The target is a putative redox protein from Bacillaceae.

Target sequence: MLFKFKEEGIRVEVEYGILDISEDPYHGYKPEHLLVASIAGSSAKEFTDLLELHHTHVDDFFIRTEVKKDPKDDHKMTKIKLHFVVKGRNLNIDKLYRLLEQARQRCMISRALENSVEIDETLEIVSLR

Starting nanobody binder, numbered sequentially along the chain: DVQLVESGGGLVQAGGSLRLSCAASGFTLSKYPMYWGRQAPGKGREWVSGIFPGKVGRAYASSVKGRFTISRDNAKNTLYLQMNNLKPEDTALYYCARSDYIDDDTSYYYWGQGTQVTVSS

All structures and binding effects here are computed predictions, untested by experiment.

The binder's Tyr35 rests against target Ile93 and Asp94 and hydrogen-bonds to the latter, while its Gly54 grazes target Tyr97 and Glu101. Would valine in place of Tyr35, with arginine in place of Gly54, be worth keeping for binding?

Result: No, predicted binding declines. The mutant has no reliable docked position, so its contacts are unknown. Valine cannot supply tyrosine's hydrogen bond, but either substitution could be responsible.

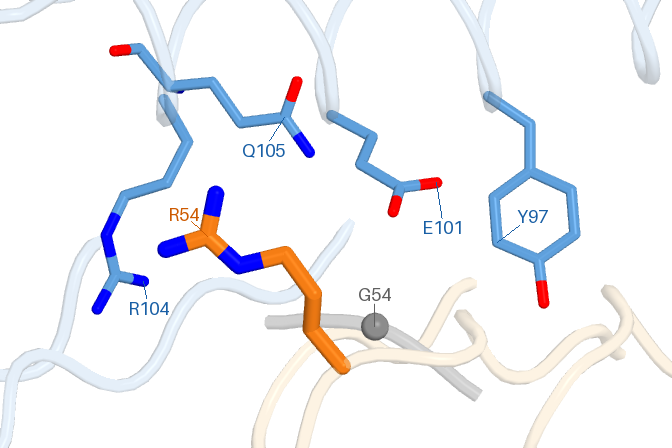
Arginine in place of Gly54 near target Tyr97, Glu101 and Arg104, with the old residue gray, the new one orange and the target blue. Dashes in these pictures mark polar contacts in a single prediction; the text follows the consensus of the predictions, so the two can differ.

Ser99 and Ser107, in the binder's CDR3 loop, both hydrogen-bond to target Asp94. In which direction do lysine in place of Ser99 and tyrosine in place of Ser107 push binding?

Result: Downward, by prediction, and the binder's placement becomes uncertain. Although lysine complements aspartate in charge, the larger side chains may not fit where two small hydroxyls meet it.

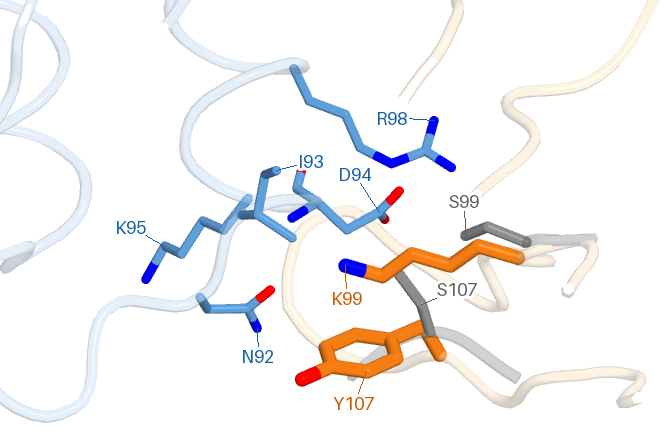
Lysine in place of Ser99 and tyrosine in place of Ser107, near target Asp94, Lys95 and Arg98.

In the binder's CDR2, Gly54 skims target Tyr97 and Glu101, and Arg58 pairs its backbone with that of target Leu123. Would a mutant with tyrosine in place of Gly54 and leucine in place of Arg58 bind more weakly than the parent sequence, or more strongly?

Result: More weakly, the prediction suggests, with no dependable complex to inspect. Leucine can make the same backbone bond, so the cost may lie in losing glycine's flexibility or arginine's charge.

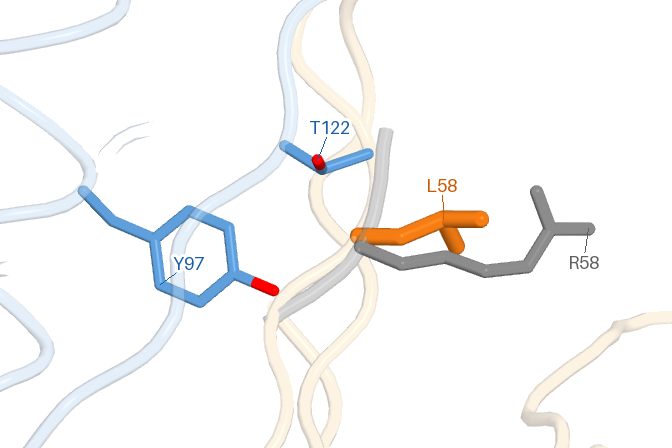
Leucine in place of Arg58, with target Tyr97 and Thr122.

The binder's Lys55 makes a backbone hydrogen bond to target Glu101 and lies against the like-charged target Arg104. Its Ser99 bonds to target Asp94. Briefly, what do asparagine in place of Lys55 and arginine in place of Ser99 do to binding?

Result: They are predicted to impair it, and the new contacts are unresolved. Any relief of repulsion near target Arg104 may be outweighed by crowding around Asp94.

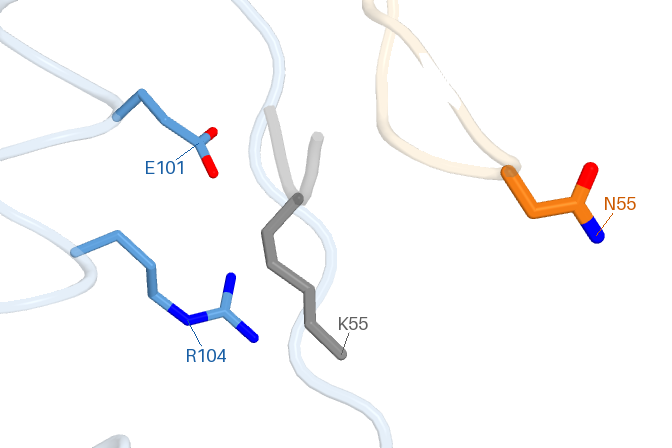
Asparagine in place of Lys55, beside target Glu101 and Arg104.

The parent sequence still holds target Asp94 with both serine hydroxyls. If arginine in place of Ser99 and tryptophan in place of Ser107 were adopted, would they be worth keeping?

Result: No, computed binding falls, and no convincing complex emerges. A different pairing of positive charge and aromatic bulk again fares poorly, suggesting that fit around Asp94 matters more than opposite charge.

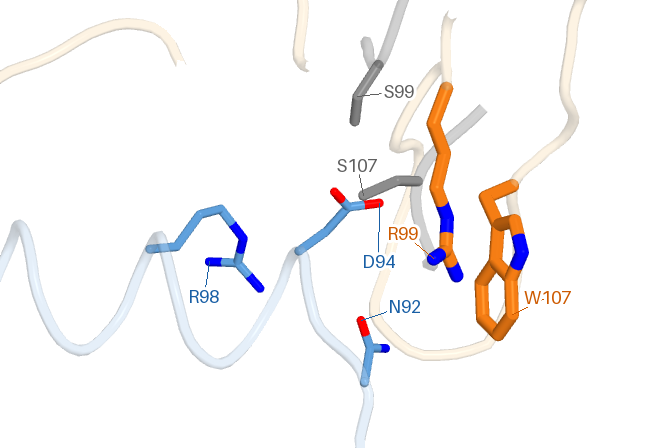
Arginine in place of Ser99 and tryptophan in place of Ser107, near target Asn92, Asp94 and Arg98.

The binder's Gly57 shares a backbone hydrogen bond with target Glu121, and its Tyr101 leans on target Arg98. Which way do serine in place of Gly57 and proline in place of Tyr101 push binding?

Result: Sharply upward in the prediction, and both enter the parent sequence. Ser57 keeps the backbone bond, Pro101 still meets Arg98, and the binder's Tyr109 gains a hydrogen bond to target Asp94. Both substitutions restrict backbone motion and may steady the loops in their bound shape, though their contributions cannot be separated.

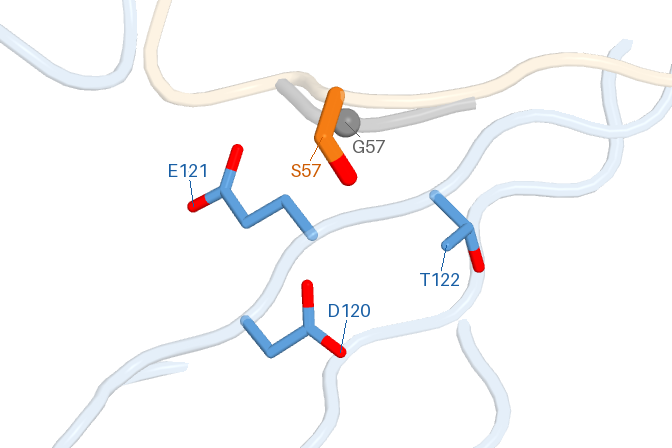
Serine in place of Gly57, alongside target Asp120, Glu121 and Thr122.

The binder's Lys55 sits against target Arg104 and bonds through its backbone to Glu101, while its Arg58 pairs with the backbone of target Leu123. Would glutamate in place of Lys55 and aspartate in place of Arg58 make binding weaker or stronger?

Result: Much weaker, as modelled, with no trustworthy docking. Glutamate might suit Arg104, but the added negative charges may be repelled by the target's nearby Glu101, Asp120 and Glu121.

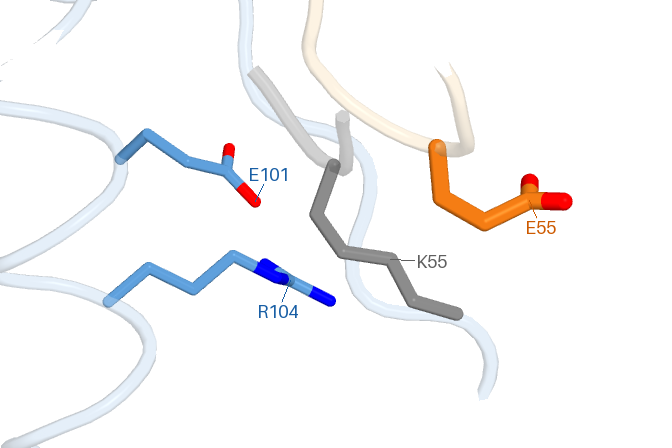
Glutamate in place of Lys55, beside target Glu101 and Arg104.

In CDR3, the binder's Asp103 only brushes target Arg98, and its Asp104 rests on target His54. In brief, how do glutamate in place of Asp103 and glycine in place of Asp104 affect binding?

Result: They improve predicted binding, and both are carried forward. Neither new residue keeps a stable hold on the target. However, the binder's Ser99 gains a hydrogen bond to target Arg98 and its Asp105 settles against target Lys95, while its Tyr109 loses the bond to Asp94. The benefit seems indirect, perhaps from a loop freer to position its other residues.

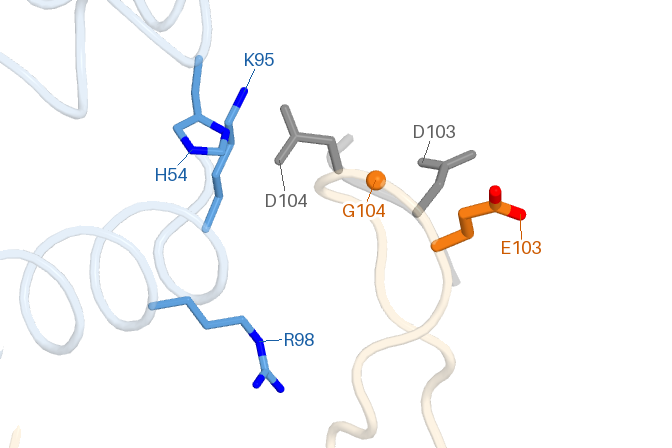
Glutamate in place of Asp103 and glycine in place of Asp104, with target His54, Lys95 and Arg98.

The binder's Tyr35 contacts target Ile93 and hydrogen-bonds to Asp94, which the binder's Tyr109 also touches. Would lysine in place of Tyr35 and tryptophan in place of Tyr109 be worth adopting?

Result: No, expected binding drops steeply, and the mutant cannot be placed with confidence. Lysine could pair with Asp94 but probably replaces the ring's packing poorly, and tryptophan may crowd the same spot.

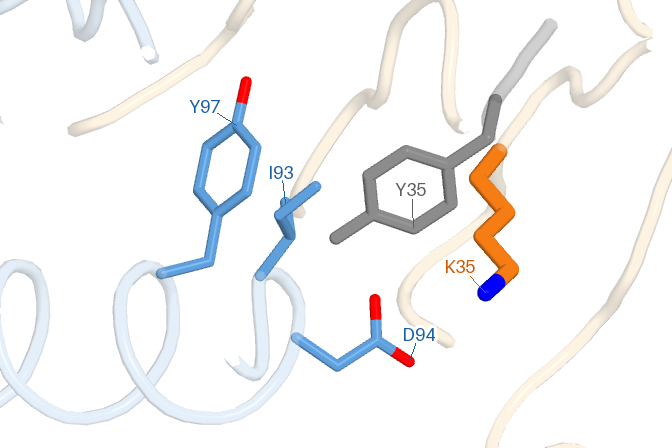
Lysine in place of Tyr35, near target Ile93, Asp94 and Tyr97.

The same two binder tyrosines flank target Asp94, with Tyr35 also reaching target Ile93. In which direction do serine in place of Tyr35 and valine in place of Tyr109 move binding?

Result: Far downward, by prediction, leaving no clear interface. Serine retains a hydroxyl but is probably too short to deliver it to Asp94, and both aromatic surfaces are gone.

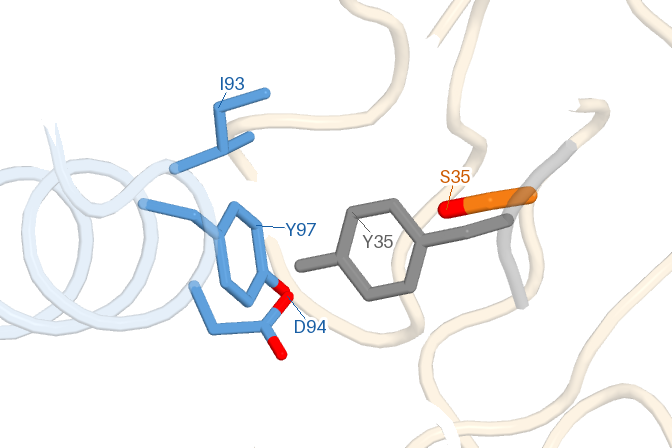
Serine in place of Tyr35, near target Ile93, Asp94 and Tyr97.

The binder's Phe52 lies against target Tyr97, and its Asp105 touches target Lys95 and forms a salt bridge with it. Would a mutant with valine in place of Phe52 and tyrosine in place of Asp105 bind more weakly or more strongly than the parent sequence?

Result: It is expected to bind far more weakly. Its contacts are uncertain, but losing an aromatic contact, a charge pair or both is a plausible cause.

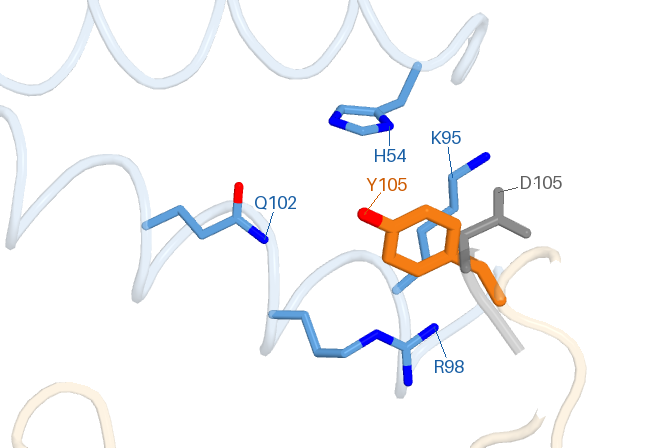
Tyrosine in place of Asp105, with target His54, Lys95 and Arg98.

The binder's Gly54 lightly touches target Glu101. Its Lys55 adjoins target Arg104 and makes backbone hydrogen bonds to target Glu101 and Glu121. In short, what do tyrosine in place of Gly54 and asparagine in place of Lys55 mean for binding?

Result: They greatly impair modelled binding, and no reliable arrangement is found. Each mutant that enlarges Gly54 loses ground, hinting that this turn needs glycine, although a second substitution is always present.

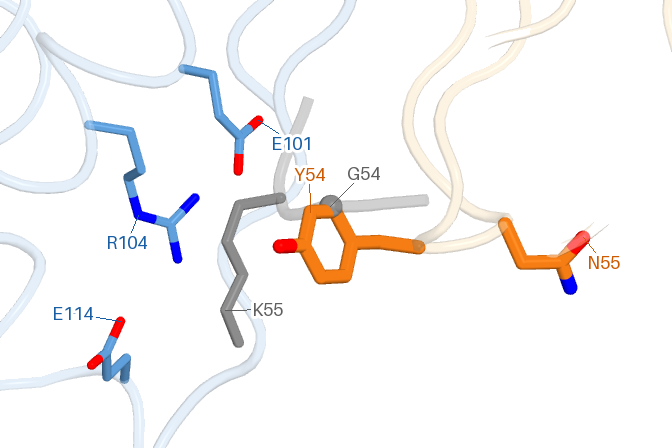
Tyrosine in place of Gly54 and asparagine in place of Lys55, near target Glu101, Arg104 and Glu114.

Neither Glu103 nor Tyr108 of the binder touches the target consistently. If aspartate in place of Glu103 and lysine in place of Tyr108 were adopted, would they be worth keeping?

Result: No, predicted binding declines. Asp103 grazes target Arg98, and Lys108 finds no lasting partner. The binder's Asp100, Pro101 and Ile102 gain backbone hydrogen bonds to Arg98, but Pro101 loses its packing there. Its Asp105 also loses packing against target Lys95, and its Ser107 the bond to target Asp94. The loop appears to shift, trading useful contacts for less valuable ones.

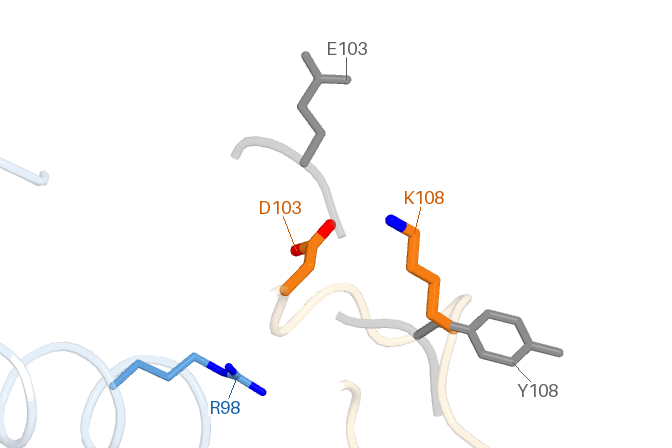
Aspartate in place of Glu103 and lysine in place of Tyr108, with target Arg98.

The binder's Tyr35 meets target Ile93 and hydrogen-bonds to Asp94, while its Ser99 bonds to target Asp94 and Arg98. Which way do aspartate in place of Tyr35 and aspartate in place of Ser99 push binding?

Result: Steeply downward, as computed, without a credible bound structure. Two hydrogen-bond donors become negative charges that probably repel Asp94, whatever attraction Arg98 offers.

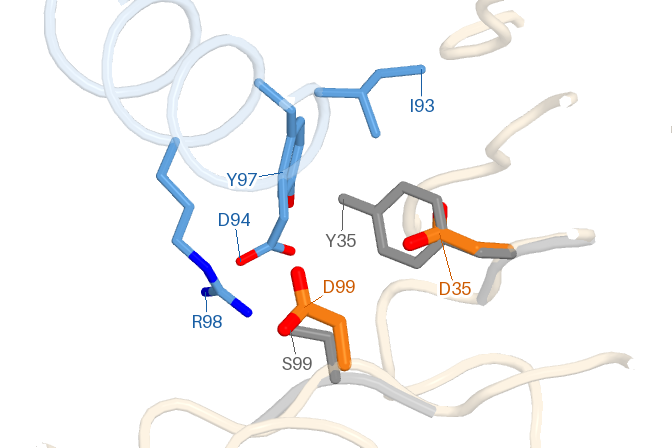
Aspartate in place of both Tyr35 and Ser99, near target Ile93, Asp94 and Arg98.

The binder's Lys55 still lies against target Arg104, with backbone bonds to target Glu101 and Glu121, while its Ile102 has no persistent target contact. Would proline in place of Lys55 and serine in place of Ile102 give weaker or stronger binding than the parent sequence?

Result: Stronger, by prediction, and both are kept. Pro55 retains the Arg104 contact and the Glu121 bond, while Ser102 remains unengaged. Binder positions 55 and 56 both lose their backbone bonds to Glu101. Proline may remove charge repulsion while stiffening the turn, which asparagine and glutamate would not do, but Ser102 could also contribute.

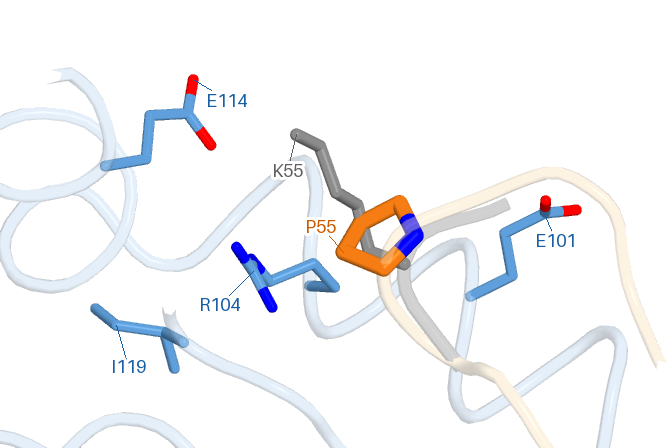
Proline in place of Lys55, with target Glu101, Arg104 and Ile119.

This mutant is the best design overall, with predicted binding far better than at the start. It carries Pro55, Ser57, Pro101, Ser102, Glu103 and Gly104.

Final sequence: DVQLVESGGGLVQAGGSLRLSCAASGFTLSKYPMYWGRQAPGKGREWVSGIFPGPVSRAYASSVKGRFTISRDNAKNTLYLQMNNLKPEDTALYYCARSDPSEGDTSYYYWGQGTQVTVSS

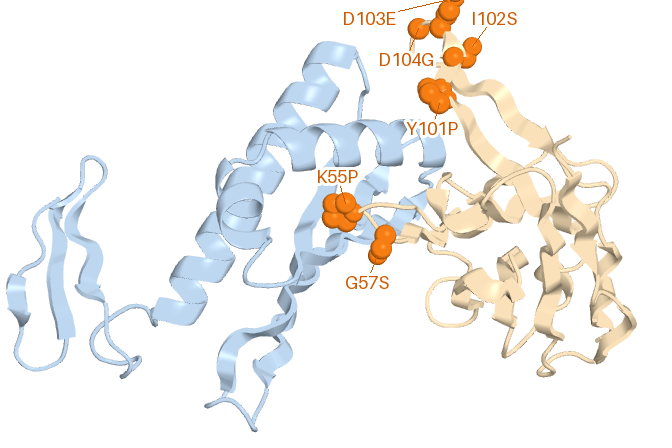
The whole final complex, with the target pale blue, the binder pale orange and side chains that differ from the start as orange spheres.

The predictions favor a binder that grips both a helix and a strand of this target. On the helix, target Asp94 takes hydrogen bonds from neutral hydroxyls: the binder's long, aromatic Tyr35 and its small Ser99 and Ser107. Target Ile93 and Tyr97 suit nonpolar surfaces, supplied by binder Pro33, Tyr35, Trp47, Phe52, Val56 and Ala59. An acidic side chain at binder position 105 pairs with target Lys95, and prolines at 55 and 101 lie against target Arg104 and Arg98 without repelling them.

Along the strand, binder positions 55, 57, 58, 60 and 62 make backbone bonds to target Glu121, Leu123 and Ile125. A small polar side chain suits position 57, whose serine also bonds to target Asp120 in the final model.

Because the substitutions come in pairs, single-position lessons remain inferences. The predictions argue against replacing Tyr35 with small or charged residues, adding charge or bulk at 99 and 107, enlarging Gly54, making 55 and 58 both acidic, and giving up Phe52 together with Asp105. They favor adjusting the loops while leaving the main contacts in place.